Target, a bacterial cytochrome c7-like domain-containing protein: MCGQCHKREFLDFQSSSHYRSLISQGTGPDCIACHDAMATKVIGAAAIAKLCGVCHNPGNRNLPEVGALARDILSRMAGIDWKIAQVREKLKVAGRQGVNQNKASGFLNLASRELRDCKANWHTFQLQRMAARLDGVDSLVQKALDSLEDHKAGAQ

Starting minibinder: MSKEELRQEIYEKLIEIIEKAKEAKKDNPNLKHYFSAMISYVKSLKENIDDDEVIERVSKVKDKVDPDFVDESILEDFEELEELAKKVLK

All structures and binding outcomes here are computed predictions, not measurements.

## Step 1: D68E

The binder's loop residue D68 lies against target G44 and A46 and hydrogen-bonds to the backbone of A45 and A46. Once D68E is introduced, the predicted interaction weakens, and the starting design remains the baseline.

The variant has no reliable placement on the target. Glutamate keeps the charge but adds a methylene, which probably moves the carboxylate out of register with the backbone.

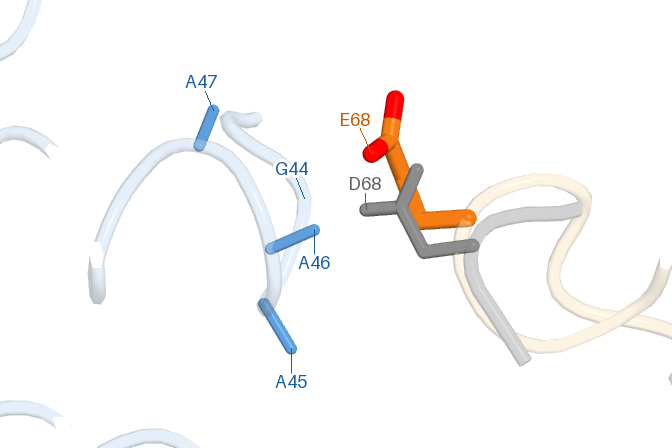
D68E beside target G44, A45, A46 and A47, with the old side chain gray, the new one orange and target residues blue. Throughout, dashed lines are the polar contacts of just the one model drawn; the text follows the consensus of the predictions, so the two can differ.

## Step 2: Y41K

Y41, on binder helix 2, rests against target W82, A85, Q86 and E89. Summary for Y41K: a large predicted setback, and the baseline stays.

No dependable binding arrangement emerges. Lysine could in principle pair with E89, but a thin, flexible chain is probably a poor replacement for a ring that covers this stretch of target helix.

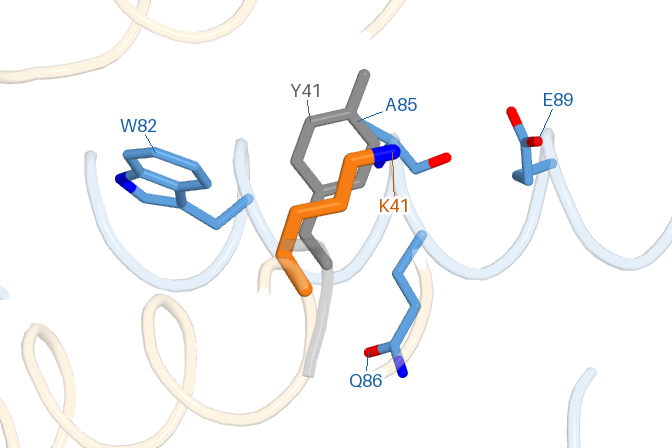
Y41K with target W82, A85, Q86 and E89.

## Step 3: Y41R+F69E

Y41 again changes, together with the binder's loop residue F69, which touches target A45 and S75. With Y41R+F69E, the binder likely ranks far below the baseline, and both edits are dropped.

The docking is uncertain. Two aromatic rings give way to charged groups that are costly to bury, and either change could account for the loss.

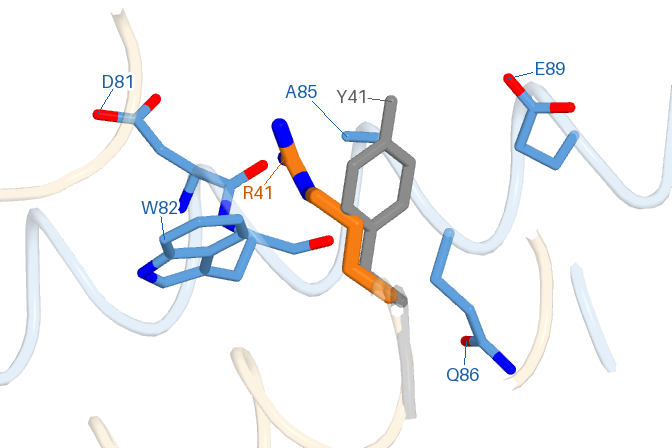
Y41R, laid onto the baseline pose, with target D81, W82, A85, Q86 and E89.

## Step 4: N30L+D51W

Both positions are in binder loops. N30 grazes target D72 and S75, while D51 forms a salt bridge with target R96. The N30L+D51W substitutions sharply reduce predicted affinity and are not kept.

The model cannot place this variant with confidence. Both edits put hydrophobic groups near polar target residues, which may be unfavorable, but their effects cannot be separated.

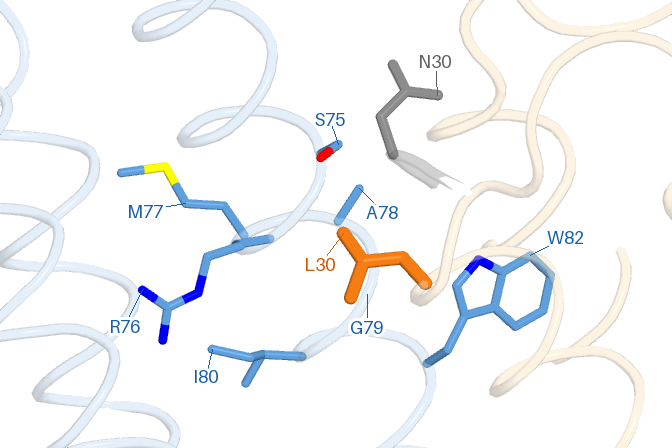
N30L, laid onto the baseline pose, near target S75, A78, G79 and W82.

## Step 5: F69K

Here the binder's F69, which lies against target A45 and S75, changes alone. On this prediction, F69K would make binding much weaker, so phenylalanine stays.

No trustworthy pose results. The small target residues here probably offer a shallow surface that suits a flat, nonpolar ring. Lysine also brings positive charge toward the region of target R71.

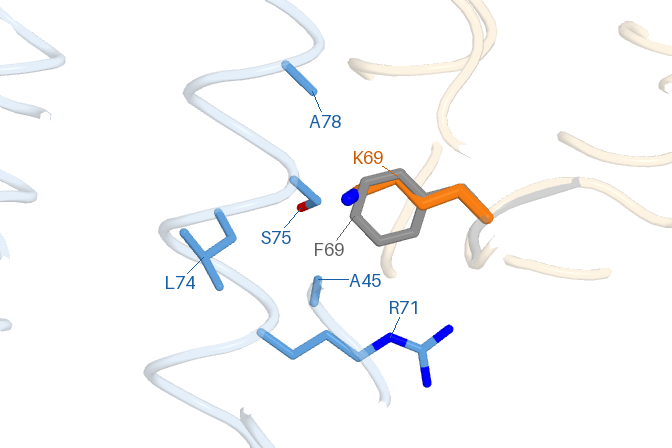
F69K, laid onto the baseline pose, with target A45, R71, L74, S75 and A78.

## Step 6: A37V+S44K

On binder helix 2, A37 sits against target G79 and W82, and S44 only brushes Q86 and E89. Flag on A37V+S44K: possible large affinity loss. The baseline is unchanged.

The complex is poorly defined. An alanine facing a glycine lets two helices approach closely, so branched valine may push them apart. The longer lysine at 44 could equally be responsible.

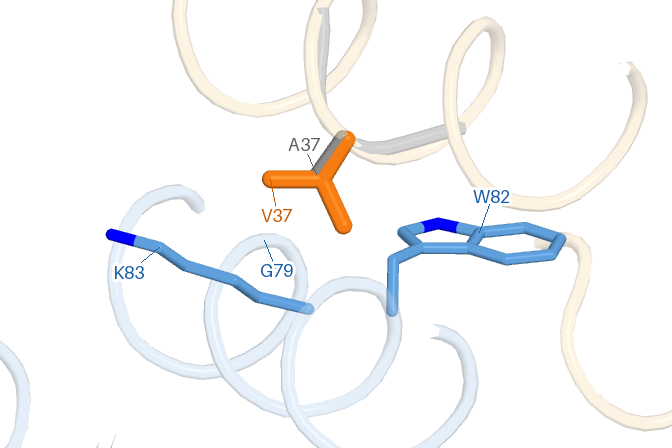
A37V, laid onto the baseline pose, with target G79, W82 and K83.

## Step 7: Y34W+N48E

Also on binder helix 2, Y34 contacts target A78 and W82, and N48 makes glancing contact with V93. Once Y34W+N48E is introduced, the modelled interaction weakens, and the pair is set aside.

There is no reliable pose to inspect. The larger indole may fit badly beside target W82, although the added charge at 48 may contribute too.

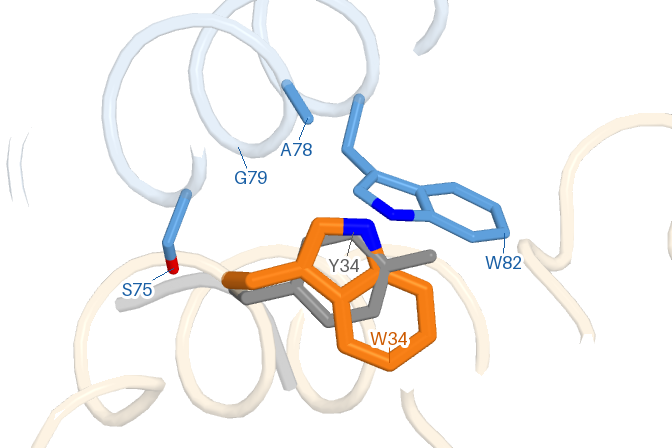
Y34W with target S75, A78, G79 and W82.

## Step 8: D51H

This edit replaces the binder aspartate that pairs with target R96. Summary for D51H: a neutral change in predicted binding, so the baseline keeps D51.

H51 makes no lasting contact with the target. Elsewhere, binder S40 trades packing for a hydrogen bond with target Q86, binder K64 reaches A85, and binder F69 reaches A78. Binder L45 loses target E89, and binder R57 loses K92.

The salt bridge appears dispensable, perhaps because water competes well for exposed charges. Its loss alone is therefore unlikely to explain step 4.

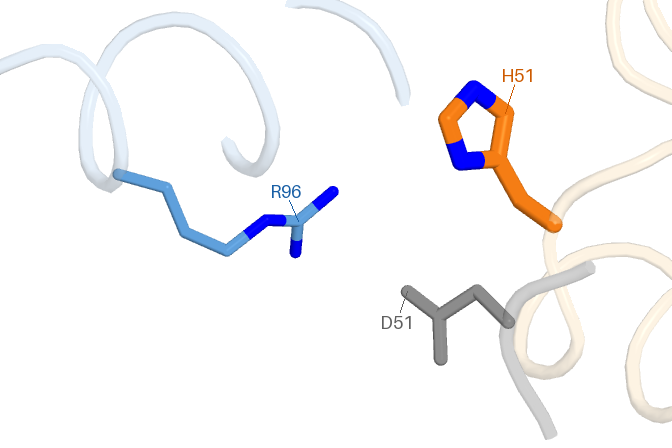
D51H with target R96.

## Step 9: M38I

M38, on binder helix 2, leans on target W82. With M38I, the binder likely ranks alongside the baseline, and the edit is not carried forward.

I38 still touches W82. As in step 8, binder S40 switches to a hydrogen bond with Q86, while binder L45 and R57 lose their contacts with E89 and K92, respectively. Either hydrophobic side chain seems to serve against this part of the indole.

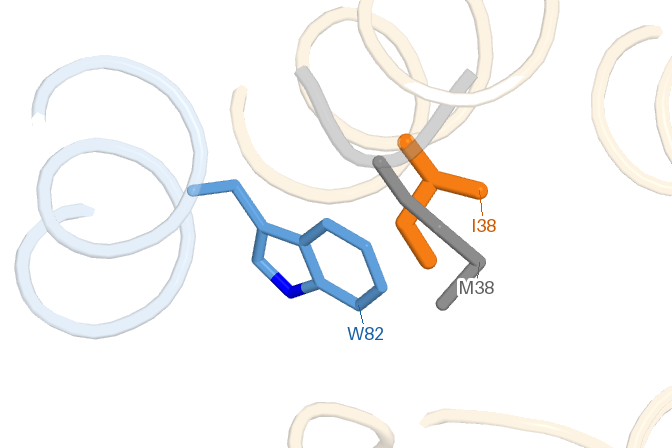
M38I with target W82.

## Step 10: Y34R+R57A

Binder Y34 contacts target A78 and W82. R57, on binder helix 3, forms a salt bridge with target E89 and also lies against the like-charged K92. The Y34R+R57A substitutions greatly reduce predicted affinity, and the baseline stands.

The binder's position becomes uncertain. Arginine at 34 puts a charge on a largely nonpolar patch, a plausible cause, but this step cannot distinguish that from the shortening at 57.

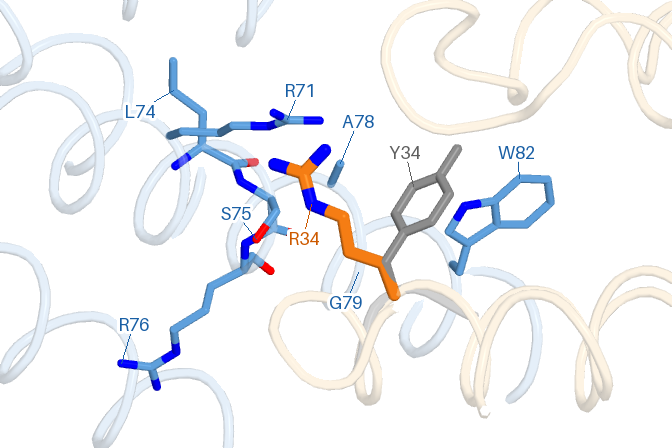
Y34R, laid onto the baseline pose, near target R71, S75, A78, G79 and W82.

## Step 11: H33V+Y41W

On binder helix 2, H33 only skims target G79, whereas Y41 spans W82, A85, Q86 and E89. On this prediction, H33V+Y41W would make binding much weaker. Neither edit is retained.

No convincing complex forms in the model. Y41 has the more extensive contacts, which makes it the likelier source, though the pair does not isolate it.

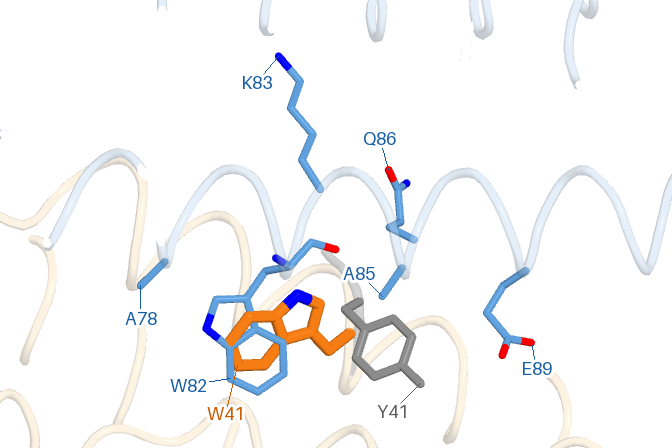
Y41W, laid onto the baseline pose, near target W82, A85, Q86 and E89.

## Step 12: Y34F

This edit removes only the hydroxyl from the binder ring that touches target A78 and W82. Flag on Y34F: possible large affinity loss. Tyrosine stays.

The variant lacks a dependable pose, and the baseline's packing contacts do not explain so large an effect. The hydroxyl may supply a polar interaction or help orient the ring. Even a conservative edit needs testing.

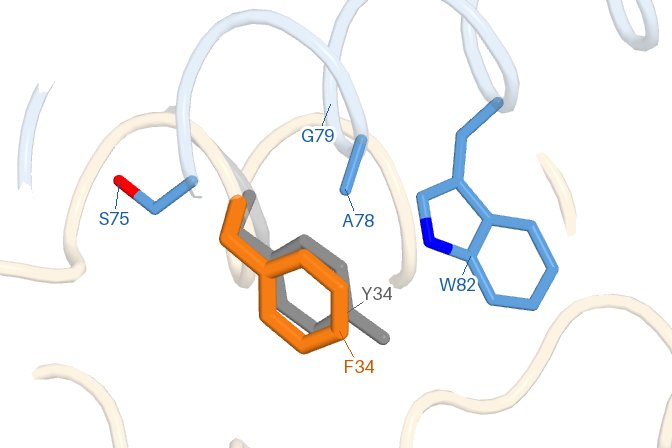
Y34F with target S75, A78, G79 and W82.

## Step 13: Y41H

Histidine replaces the binder tyrosine lying across target W82, A85, Q86 and E89. Once Y41H is introduced, the predicted interaction weakens greatly, and the baseline holds.

The placement is again unreliable. Histidine is aromatic, but its smaller, more polar ring probably covers too little of this surface.

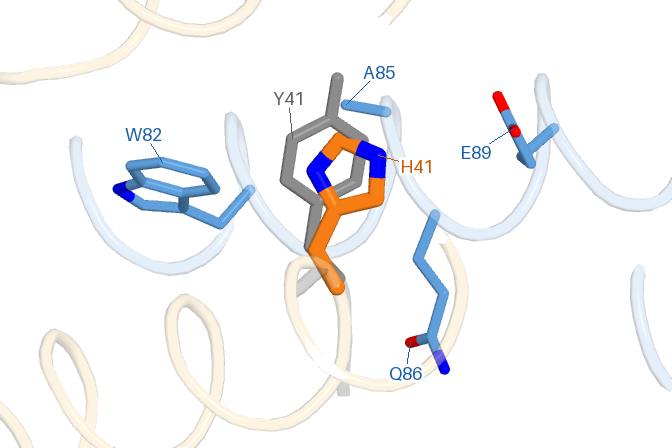
Y41H with target W82, A85, Q86 and E89.

## Step 14: Y41W

The same binder position, facing target W82, A85, Q86 and E89, now takes tryptophan while H33 is left alone. Summary for Y41W: a large predicted setback, so it is discarded.

With no credible pose here either, Y41W is enough to account for step 11. Smaller, larger and charged replacements all fare badly, which suggests that the site selects for tyrosine's particular shape and polarity.

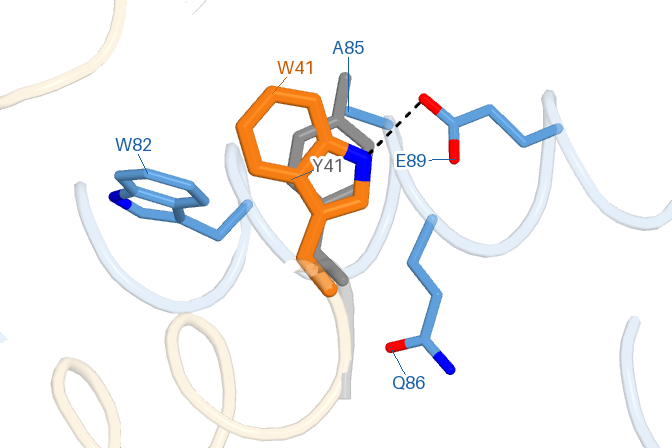
Y41W with target W82, A85, Q86 and E89.

## Step 15: R57K

Binder R57 pairs with target E89 and sits close to K92. With R57K, the binder likely ranks below the baseline, which keeps its arginine.

The model settles on no clear arrangement, so the cause is uncertain. Lysine may pair less well with E89 while still holding a positive charge near K92. That would not mean the position needs a charge at all.

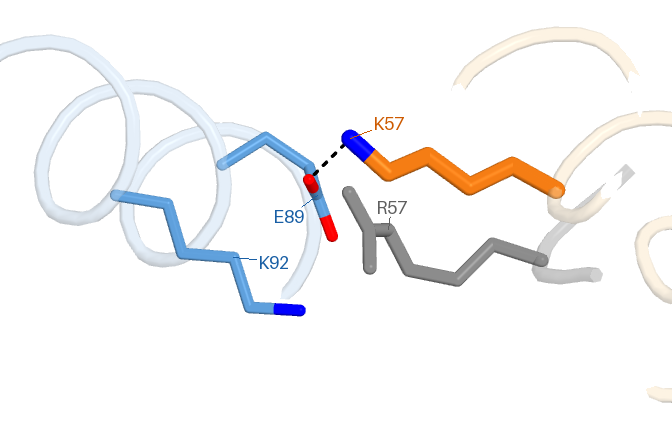
R57K with target E89 and K92.

## Step 16: K64L

K64, on binder helix 3, lies against target W82. The K64L substitution greatly enhances predicted affinity, and this design becomes the baseline.

L64 touches both W82 and A85. Binder F78, on helix 4, now reaches W82 too, binder F69 gains target A78, and binder S40 exchanges packing for a hydrogen bond with Q86. Binder Y41 and L45 lose contact with E89.

Leucine probably completes a hydrophobic enclosure around W82 without the cost of partly burying a charge. The S40 and F69 changes also appear in the neutral step 8, so they are unlikely to explain the gain on their own.

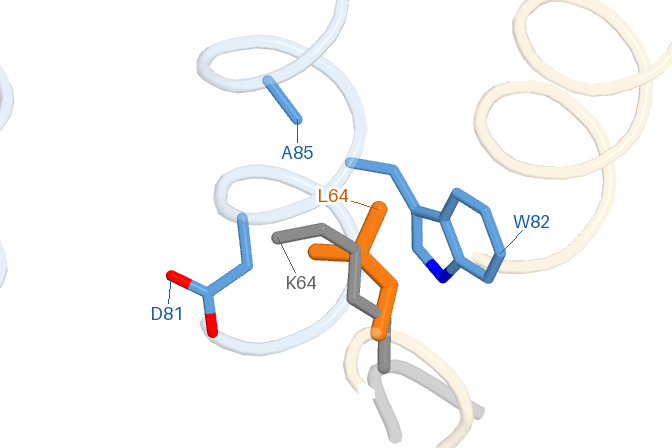
K64L with target D81, W82 and A85.

## Step 17: H33D+R57A

In the K64L baseline, binder H33 has no persistent target contact, and binder R57 still lies against E89 and forms a salt bridge with it. On this prediction, H33D+R57A would make binding stronger, and both edits join the baseline.

D33 also stays clear of the target, and A57 only grazes E89. Binder Y41 regains E89, binder E53 meets target R96, and binder A37 shifts from W82 to K83.

Removing arginine may relieve repulsion from target K92 and R96, while D33 may complement nearby positive charge at a distance. Neither edit can be credited alone. The E89 salt bridge is evidently not required in this background, which makes Y34R the stronger suspect in step 10.

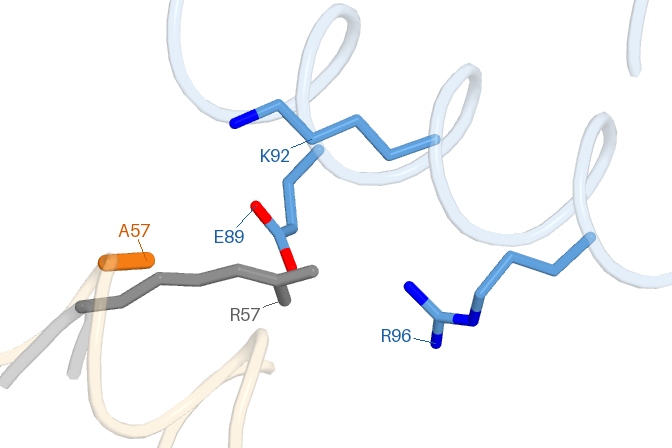
R57A with target E89, K92 and R96.

## The resulting design

The best design overall carries H33D+R57A+K64L. It is predicted to bind far better than the start, and its interface is modelled with confidence.

Final sequence: MSKEELRQEIYEKLIEIIEKAKEAKKDNPNLKDYFSAMISYVKSLKENIDDDEVIEAVSKVKDLVDPDFVDESILEDFEELEELAKKVLK

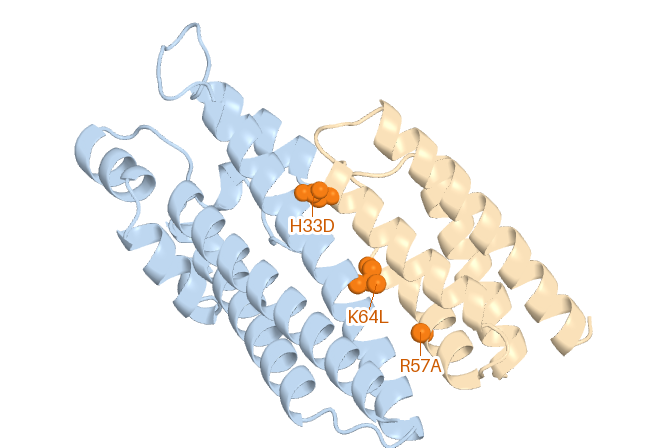
The whole final complex, with the target pale blue, the binder pale orange and the side chains that differ from the start shown as orange spheres.

## What the target wants

The predictions favor a binder that encloses target W82 in aromatic and aliphatic side chains. In the final design, binder Y34, M38, Y41, V61, L64, V65 and F78 all touch it. Leucine in place of lysine at 64 gives the clearest predicted gain, and 38 accepts methionine or isoleucine.

Tyrosine is favored at both 34 and 41. Y34 hydrogen-bonds to W82 in the final model, which may explain the cost of Y34F, and Y41 covers target W82, A85, Q86 and E89. Beside them, binder S40 hydrogen-bonds to Q86, and keeping A37 small is prudent, though it was only changed as part of a pair.

The binder loop does best with the short D68 against the backbone of target A45 and A46, and the nonpolar F69 against A45, S75 and A78. Charge pairs at the edge look more negotiable. Binder D51 and E53 both pair with target R96 in the final model, but earlier results suggest that the salt bridges from 51 and 57 can be given up.

The predictions argue against charged replacements at 41 or 69, lysine at 57 or 64, a longer acid at 68, and treating any other aromatic ring as equivalent to either tyrosine.